# Tuning a minibinder against a mycobacterial ABM domain protein

The target is an ABM domain-containing protein from Mycobacteriaceae.

Target sequence: MTVTVILELRFKPDEVAAGRELMGRALQDTRAFDGNVRTDVLVDEDDEAHWLVYEIWETVEHDQAYRAFRAGEGKLTQLPPLLAAPPVKTRYVTSDI

Starting binder sequence: SPAARRAQQAYLDRWEIQWQRSVLADTARTMRSARREMRTAGRGDRRELRRRFNFLAARYNRLLRQHRAALRRIARRYAQQ

Co-folded model of the target and the binder:
């Protein structure tokens, strides 16, 4: 069963351009990762530094494999310095309503 | 500045540890869920759930070793300051 992941990012105001460049490269790997169905970046229309990365994965295990990659070999060491706050990751299942 | 560099390093260390803890916790939640399902599953489903649990346990242990190594590395950094 597919799962949806929302990753909320809050960039420092003066680091948004650097964030766009970094995430543009990083999300190429995300979209190519086994089990990624889609990945979109949604930008808050009132705050260009506030993003939601919207991801759909084929299974929970695919999401977990990707997160394990980012915790190790695929770690994005350049991302934390650009953020004003730690990211918030939430995983959802689709309702049948 | 040296003080700013120390503050940035502390932030990066905290980030690495928190990230690792989040992945470990999520993996453990899935392992607990699989164990709960096995209690009520039929034979075929139980075998598949057991394989899934064992796979996740191996991943958890690998991530835990990486996490402990990171904690030791970080502890050594501050013991030298």

All structures and binding changes described here are computed predictions, not experimental observations.

## Charged contacts and the face of the target helix

Problem: What does the mutation D26→K do in the binder's first helix?

Solution: This candidate is expected to be a much weaker binder than the starting design, which remains the reference. The aspartate hydrogen-bonds to target Q64 and forms a salt bridge with target R91. Lysine may repel that arginine, though the candidate cannot be placed reliably.

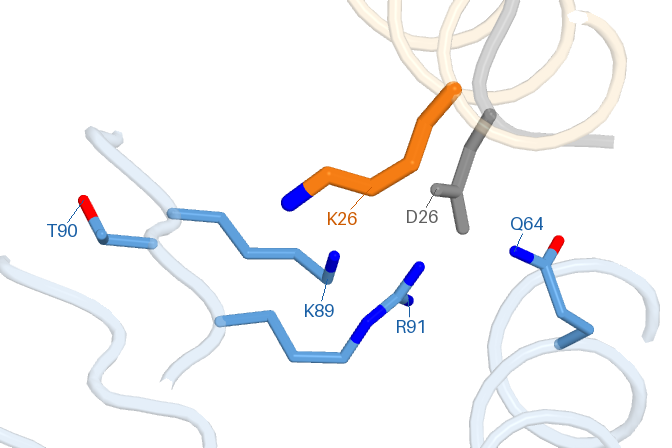
D26→K beside target Q64, K89 and R91, with the old side chain gray, the new one orange and target residues blue. Throughout, dashed lines are the polar contacts of just the one model drawn; the description keeps to bonds found in a majority of the models.

Problem: How does R52→Y fare in the binder's second helix?

Solution: A far weaker binder is expected. The arginine pairs with target E61, a salt bridge that neutral tyrosine cannot form. That loss is a plausible cause, but no dependable structure confirms it.

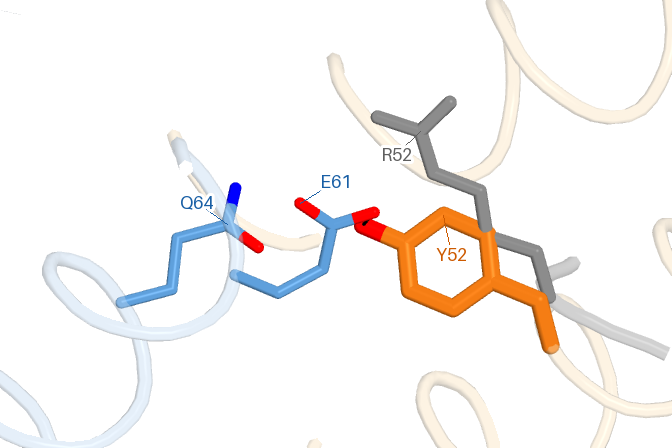
R52→Y with target E61 and Q64.

Problem: What follows from D26→S?

Solution: The prediction is a much weaker binder, with no clear placement on the target. Serine cannot repel target R91 as lysine might, so losing aspartate's charge and reach seems costly in itself.

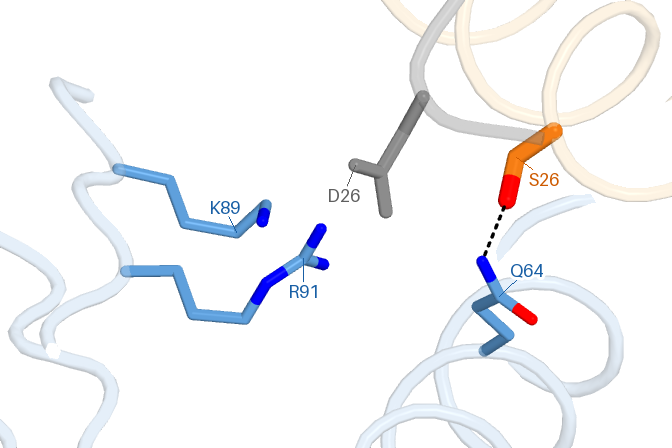
D26→S near target Q64, K89 and R91.

Problem: What happens with R59→T in the second helix?

Solution: This is expected to be a much stronger binder, and it becomes the reference. Both side chains rest against target A65. Elsewhere, binder Q20 gains a hydrogen bond to the backbone of target A71, and binder Q20 and V23 both pack against that alanine, while binder Y11 loses its hydrogen bond to target P80. Compact threonine may let the binder settle more closely against the target helix.

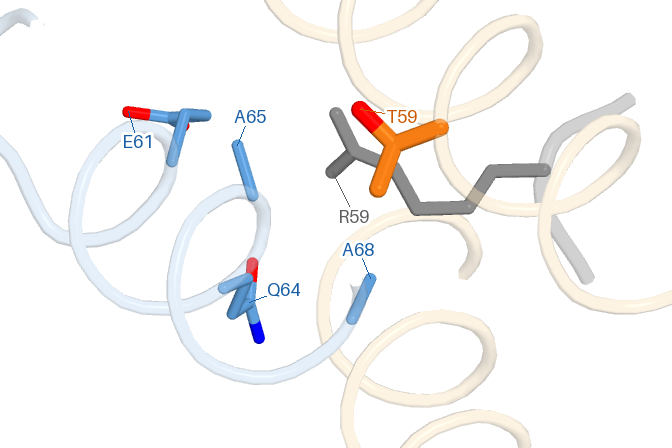
R59→T facing target E61, Q64, A65 and A68.

Problem: With T59 carried forward, what does V23→E/R52→H do?

Solution: The pair is predicted to make a much weaker binder. Binder V23 covers target R67, A68 and A71; glutamate keeps only R67 and adds a salt bridge to target K89. Histidine trades the salt bridge with target E61 for a hydrogen bond. Either the lost nonpolar packing or the lost charge pair could be responsible.

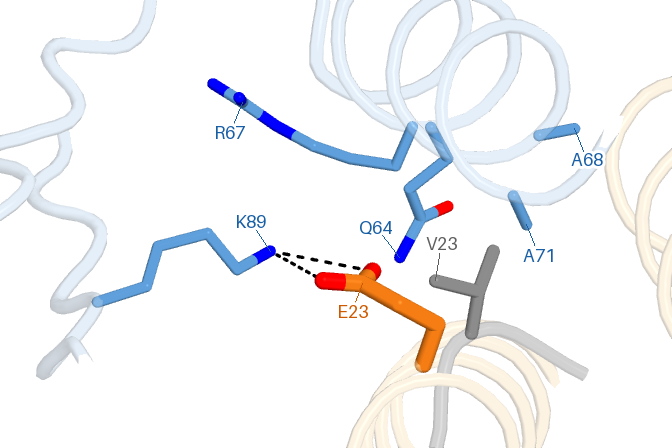
V23→E among target R67, A68, A71 and K89.

Problem: How does Y11→Q/D26→E, both in the first helix, compare?

Solution: Predicted binding is about unchanged. Glutamine gives up tyrosine's contact with target P80. Glutamate still hydrogen-bonds to target Q64, but its salt bridge shifts from target R91 to K89. Keeping an acid here may suffice, although the two mutations could also offset each other. Neither is kept.

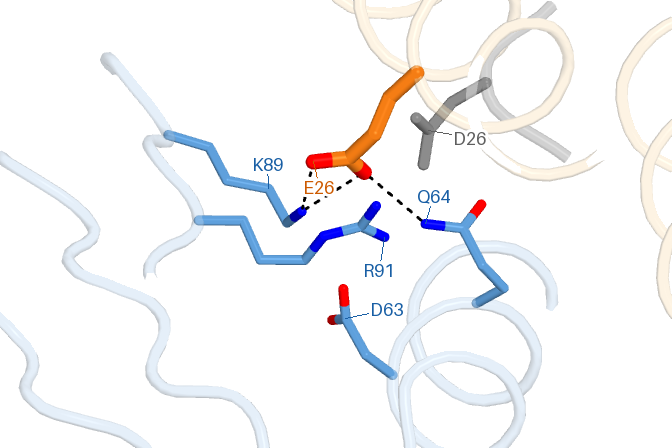
D26→E with target D63, Q64, K89 and R91.

Problem: What is the effect of T59→M?

Solution: The candidate is expected to be a weaker binder. Methionine touches target Q64 and A68 as well as A65, yet binder F55 and L56 lose packing against that helix, and binder Q66 loses its hydrogen bond to the backbone of target E73. The longer side chain may hold its neighbours away.

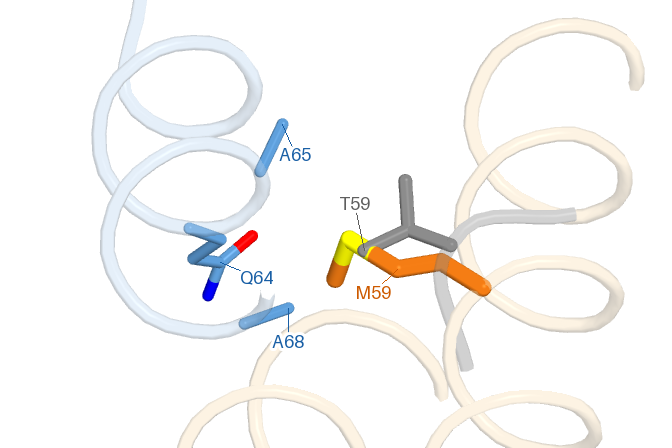
T59→M against target Q64, A65 and A68.

Problem: What comes of D26→E/F55→R, one mutation in each helix?

Solution: A much weaker binder is predicted. Glutamate forms salt bridges with target K89 and R91 but no longer hydrogen-bonds to target Q64. Arginine pairs with target E61 while giving up phenylalanine's packing against target A65. The added charge pairs apparently do not repay these losses.

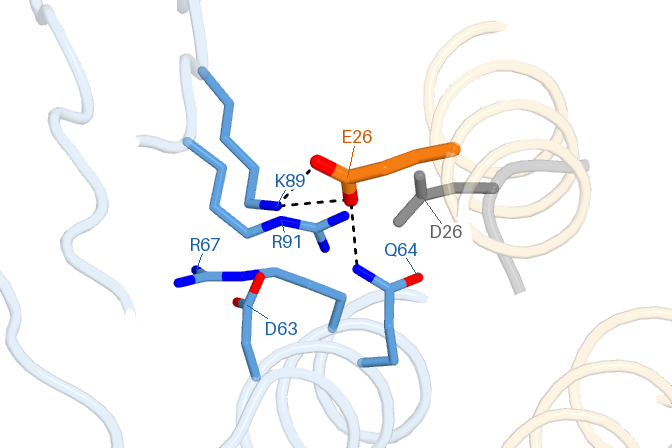
D26→E surrounded by target D63, Q64, R67, K89 and R91.

## The target's loops and the adjoining helix

Problem: How does the first helix respond to W15→F/Q20→Y?

Solution: The result is expected to be a far weaker binder. In the reference, binder W15 lies against target P80 and P87, and binder Q20 hydrogen-bonds to the backbone of target A71. A smaller ring might cover the prolines poorly, and tyrosine might lose the bond, but the modelled complex is too uncertain to tell.

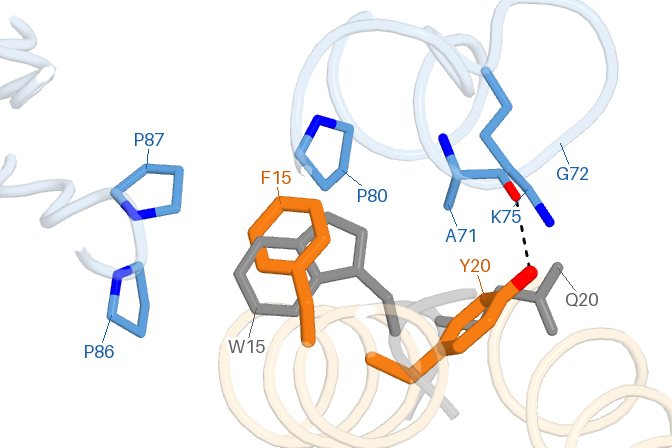
W15→F/Q20→Y with target A71, G72, K75, P80 and P87.

Problem: What does T59→S change?

Solution: Serine is predicted to give a much weaker binder. It hydrogen-bonds to target Q64 instead of resting on target A65, and binder Q20 loses its hold on target A71. Threonine's extra methyl group may help set the spacing between the proteins without the length of methionine or arginine.

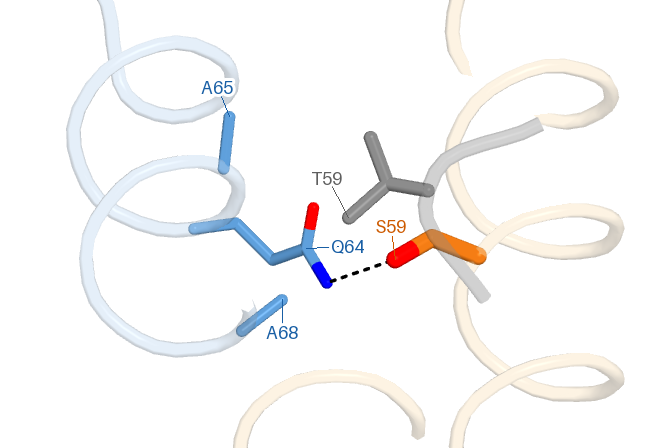
T59→S beside target Q64, A65 and A68.

Problem: Where does Y11→L/R52→M leave the design?

Solution: It is expected to be a much weaker binder. Leucine does not maintain tyrosine's contact with target P80, and methionine touches target E61 without pairing with its charge. Because the Y11→Q candidate also lost that proline contact with little overall change, the missing salt bridge is the likelier cause.

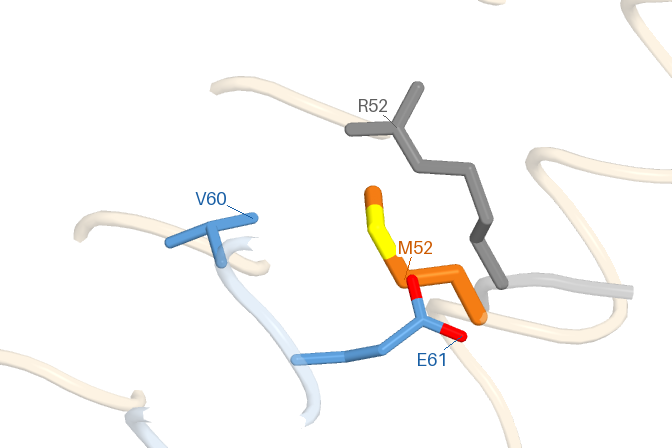
R52→M next to target V60 and E61.

Problem: What about V23→F/T27→S, a turn apart in the first helix?

Solution: Here the expectation is a far weaker binder. Phenylalanine keeps valine's contacts with target R67 and A71 but loses A68, and binder W19 and Q20 stop packing against target A71. Serine, like threonine, only grazes target Q64. Crowding by the ring is plausible, though neither mutation is tested alone.

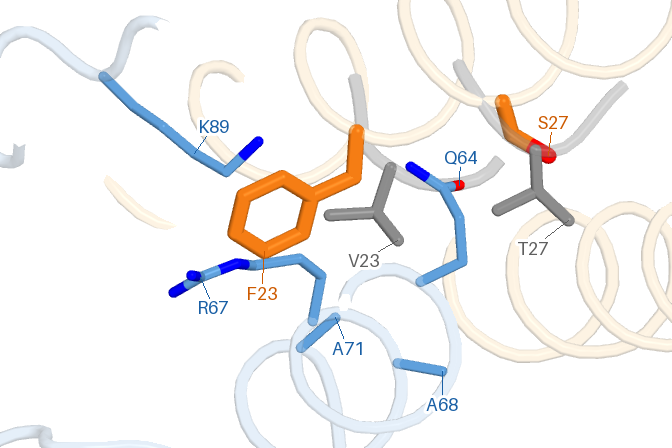
V23→F/T27→S along target Q64, R67, A68 and A71.

## Around target E61, Q64 and the proline pair

Problem: How does F55→Q affect the design?

Solution: This candidate is expected to be a much weaker binder. Phenylalanine lies across target E61 and A65, whereas glutamine hardly reaches E61. Binder V23 and L56 also lose packing, suggesting that the ring helps seat both binder helices.

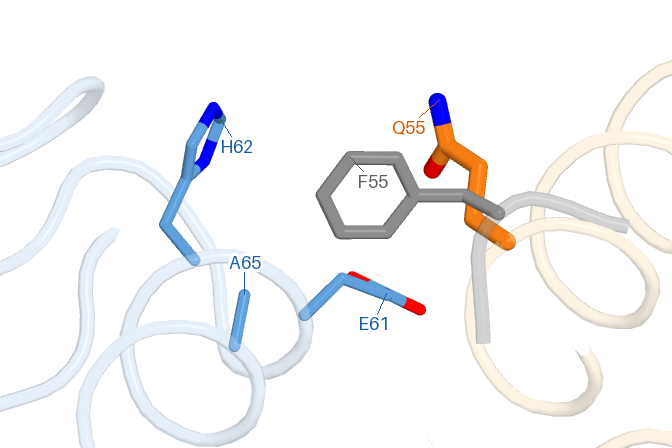
F55→Q near target E61, H62 and A65.

Problem: What results from R52→Y/L63→K in the second helix?

Solution: A far weaker binder is expected, and no trustworthy arrangement emerges. Tyrosine removes the charge that pairs with target E61, while lysine puts a charge where leucine meets nonpolar target A68 and A71. R52→Y was already damaging alone in the starting design, so lysine's share is unknown.

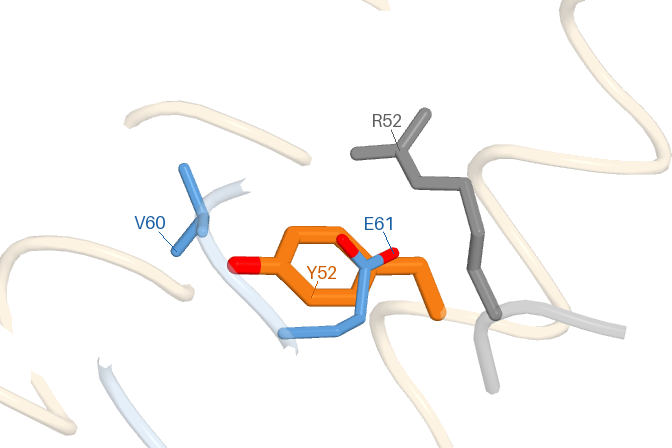
R52→Y with target V60 and E61.

Problem: What does the acid-to-amide mutation D26→Q do?

Solution: It yields a predicted weaker binder. Glutamine still touches target Q64 and R91, but aspartate's hydrogen bonds and salt bridge with them are gone. Simple contact seems a poor substitute for those polar interactions.

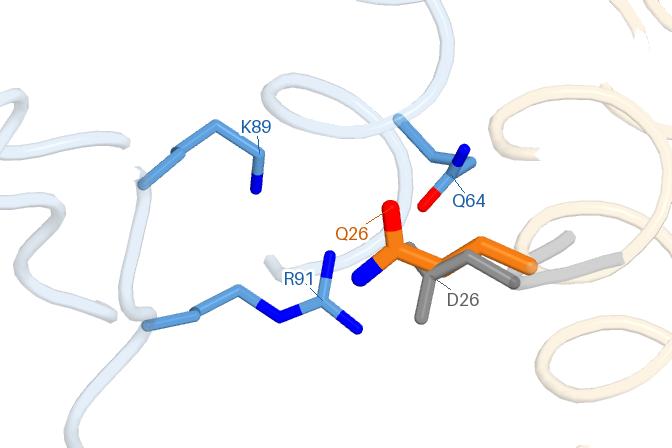
D26→Q beside target Q64, K89 and R91.

Problem: How does L12→I/T27→I fare in the first helix?

Solution: The pair is expected to make a stronger binder and becomes the reference. At binder position 12, packing shifts from target P80 and P81 to T77 and P81. Binder I27 rests against target Q64, which threonine only brushed, and binder Q8 gains contact with target P81. A better nonpolar fit at either site could explain the gain, even though binder T59 loses contact with target A65.

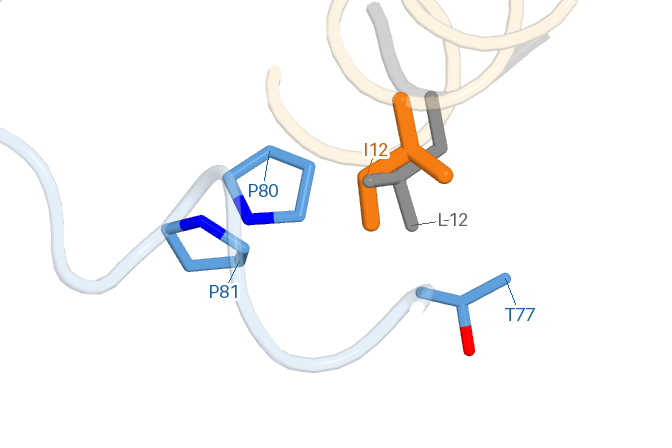
L12→I with target T77, P80 and P81.

Problem: With both isoleucines in place, what does D26→Q/T30→K do?

Solution: The candidate is expected to be a much weaker binder. Both positions still hydrogen-bond to target Q64, and lysine adds packing against target V60. However, target R91 loses its acidic partner and gains a positive neighbour in binder K30, probably an unfavourable exchange.

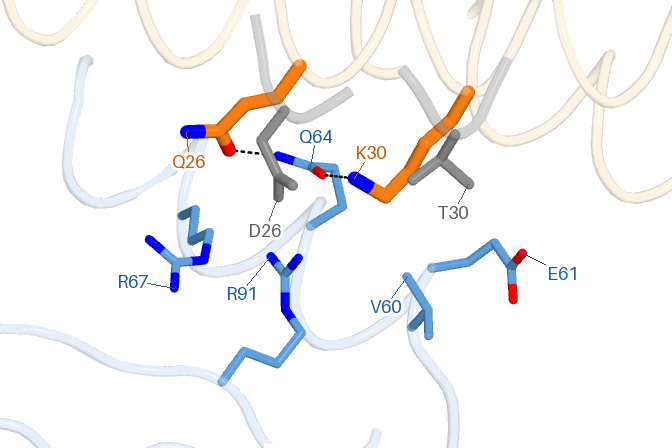
D26→Q/T30→K among target V60, Q64 and R91.

## The whole interface

The best design carries L12→I/T27→I/R59→T and is expected to be a much stronger binder than the start.

Final binder sequence: SPAARRAQQAYIDRWEIQWQRSVLADIARTMRSARREMRTAGRGDRRELRRRFNFLAATYNRLLRQHRAALRRIARRYAQQ

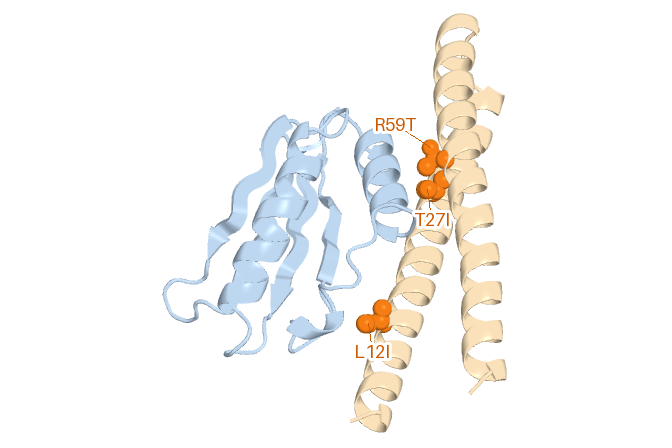
The final complex, with the target pale blue, the binder pale orange and side chains that differ from the start as orange spheres.

The predictions favor two charged anchors: an acid at binder position 26, with aspartate the best supported, facing target Q64 and R91, and binder R52 opposite target E61. They also favor nonpolar cover for target A65, A68 and A71, supplied by binder V23, F55 and L63, with binder Q20 hydrogen-bonding to the backbone nearby. Binder I12 and W15 cover the target's loop prolines, and binder I27 packs against target Q64. Of these packing residues, only F55 is tested alone.

At binder position 59, the predictions prefer compact, branched threonine to both longer and smaller side chains. They argue against neutralizing either anchor, placing positive charge near target R91, or trading packing on the target helix for polar groups, even when new salt bridges result.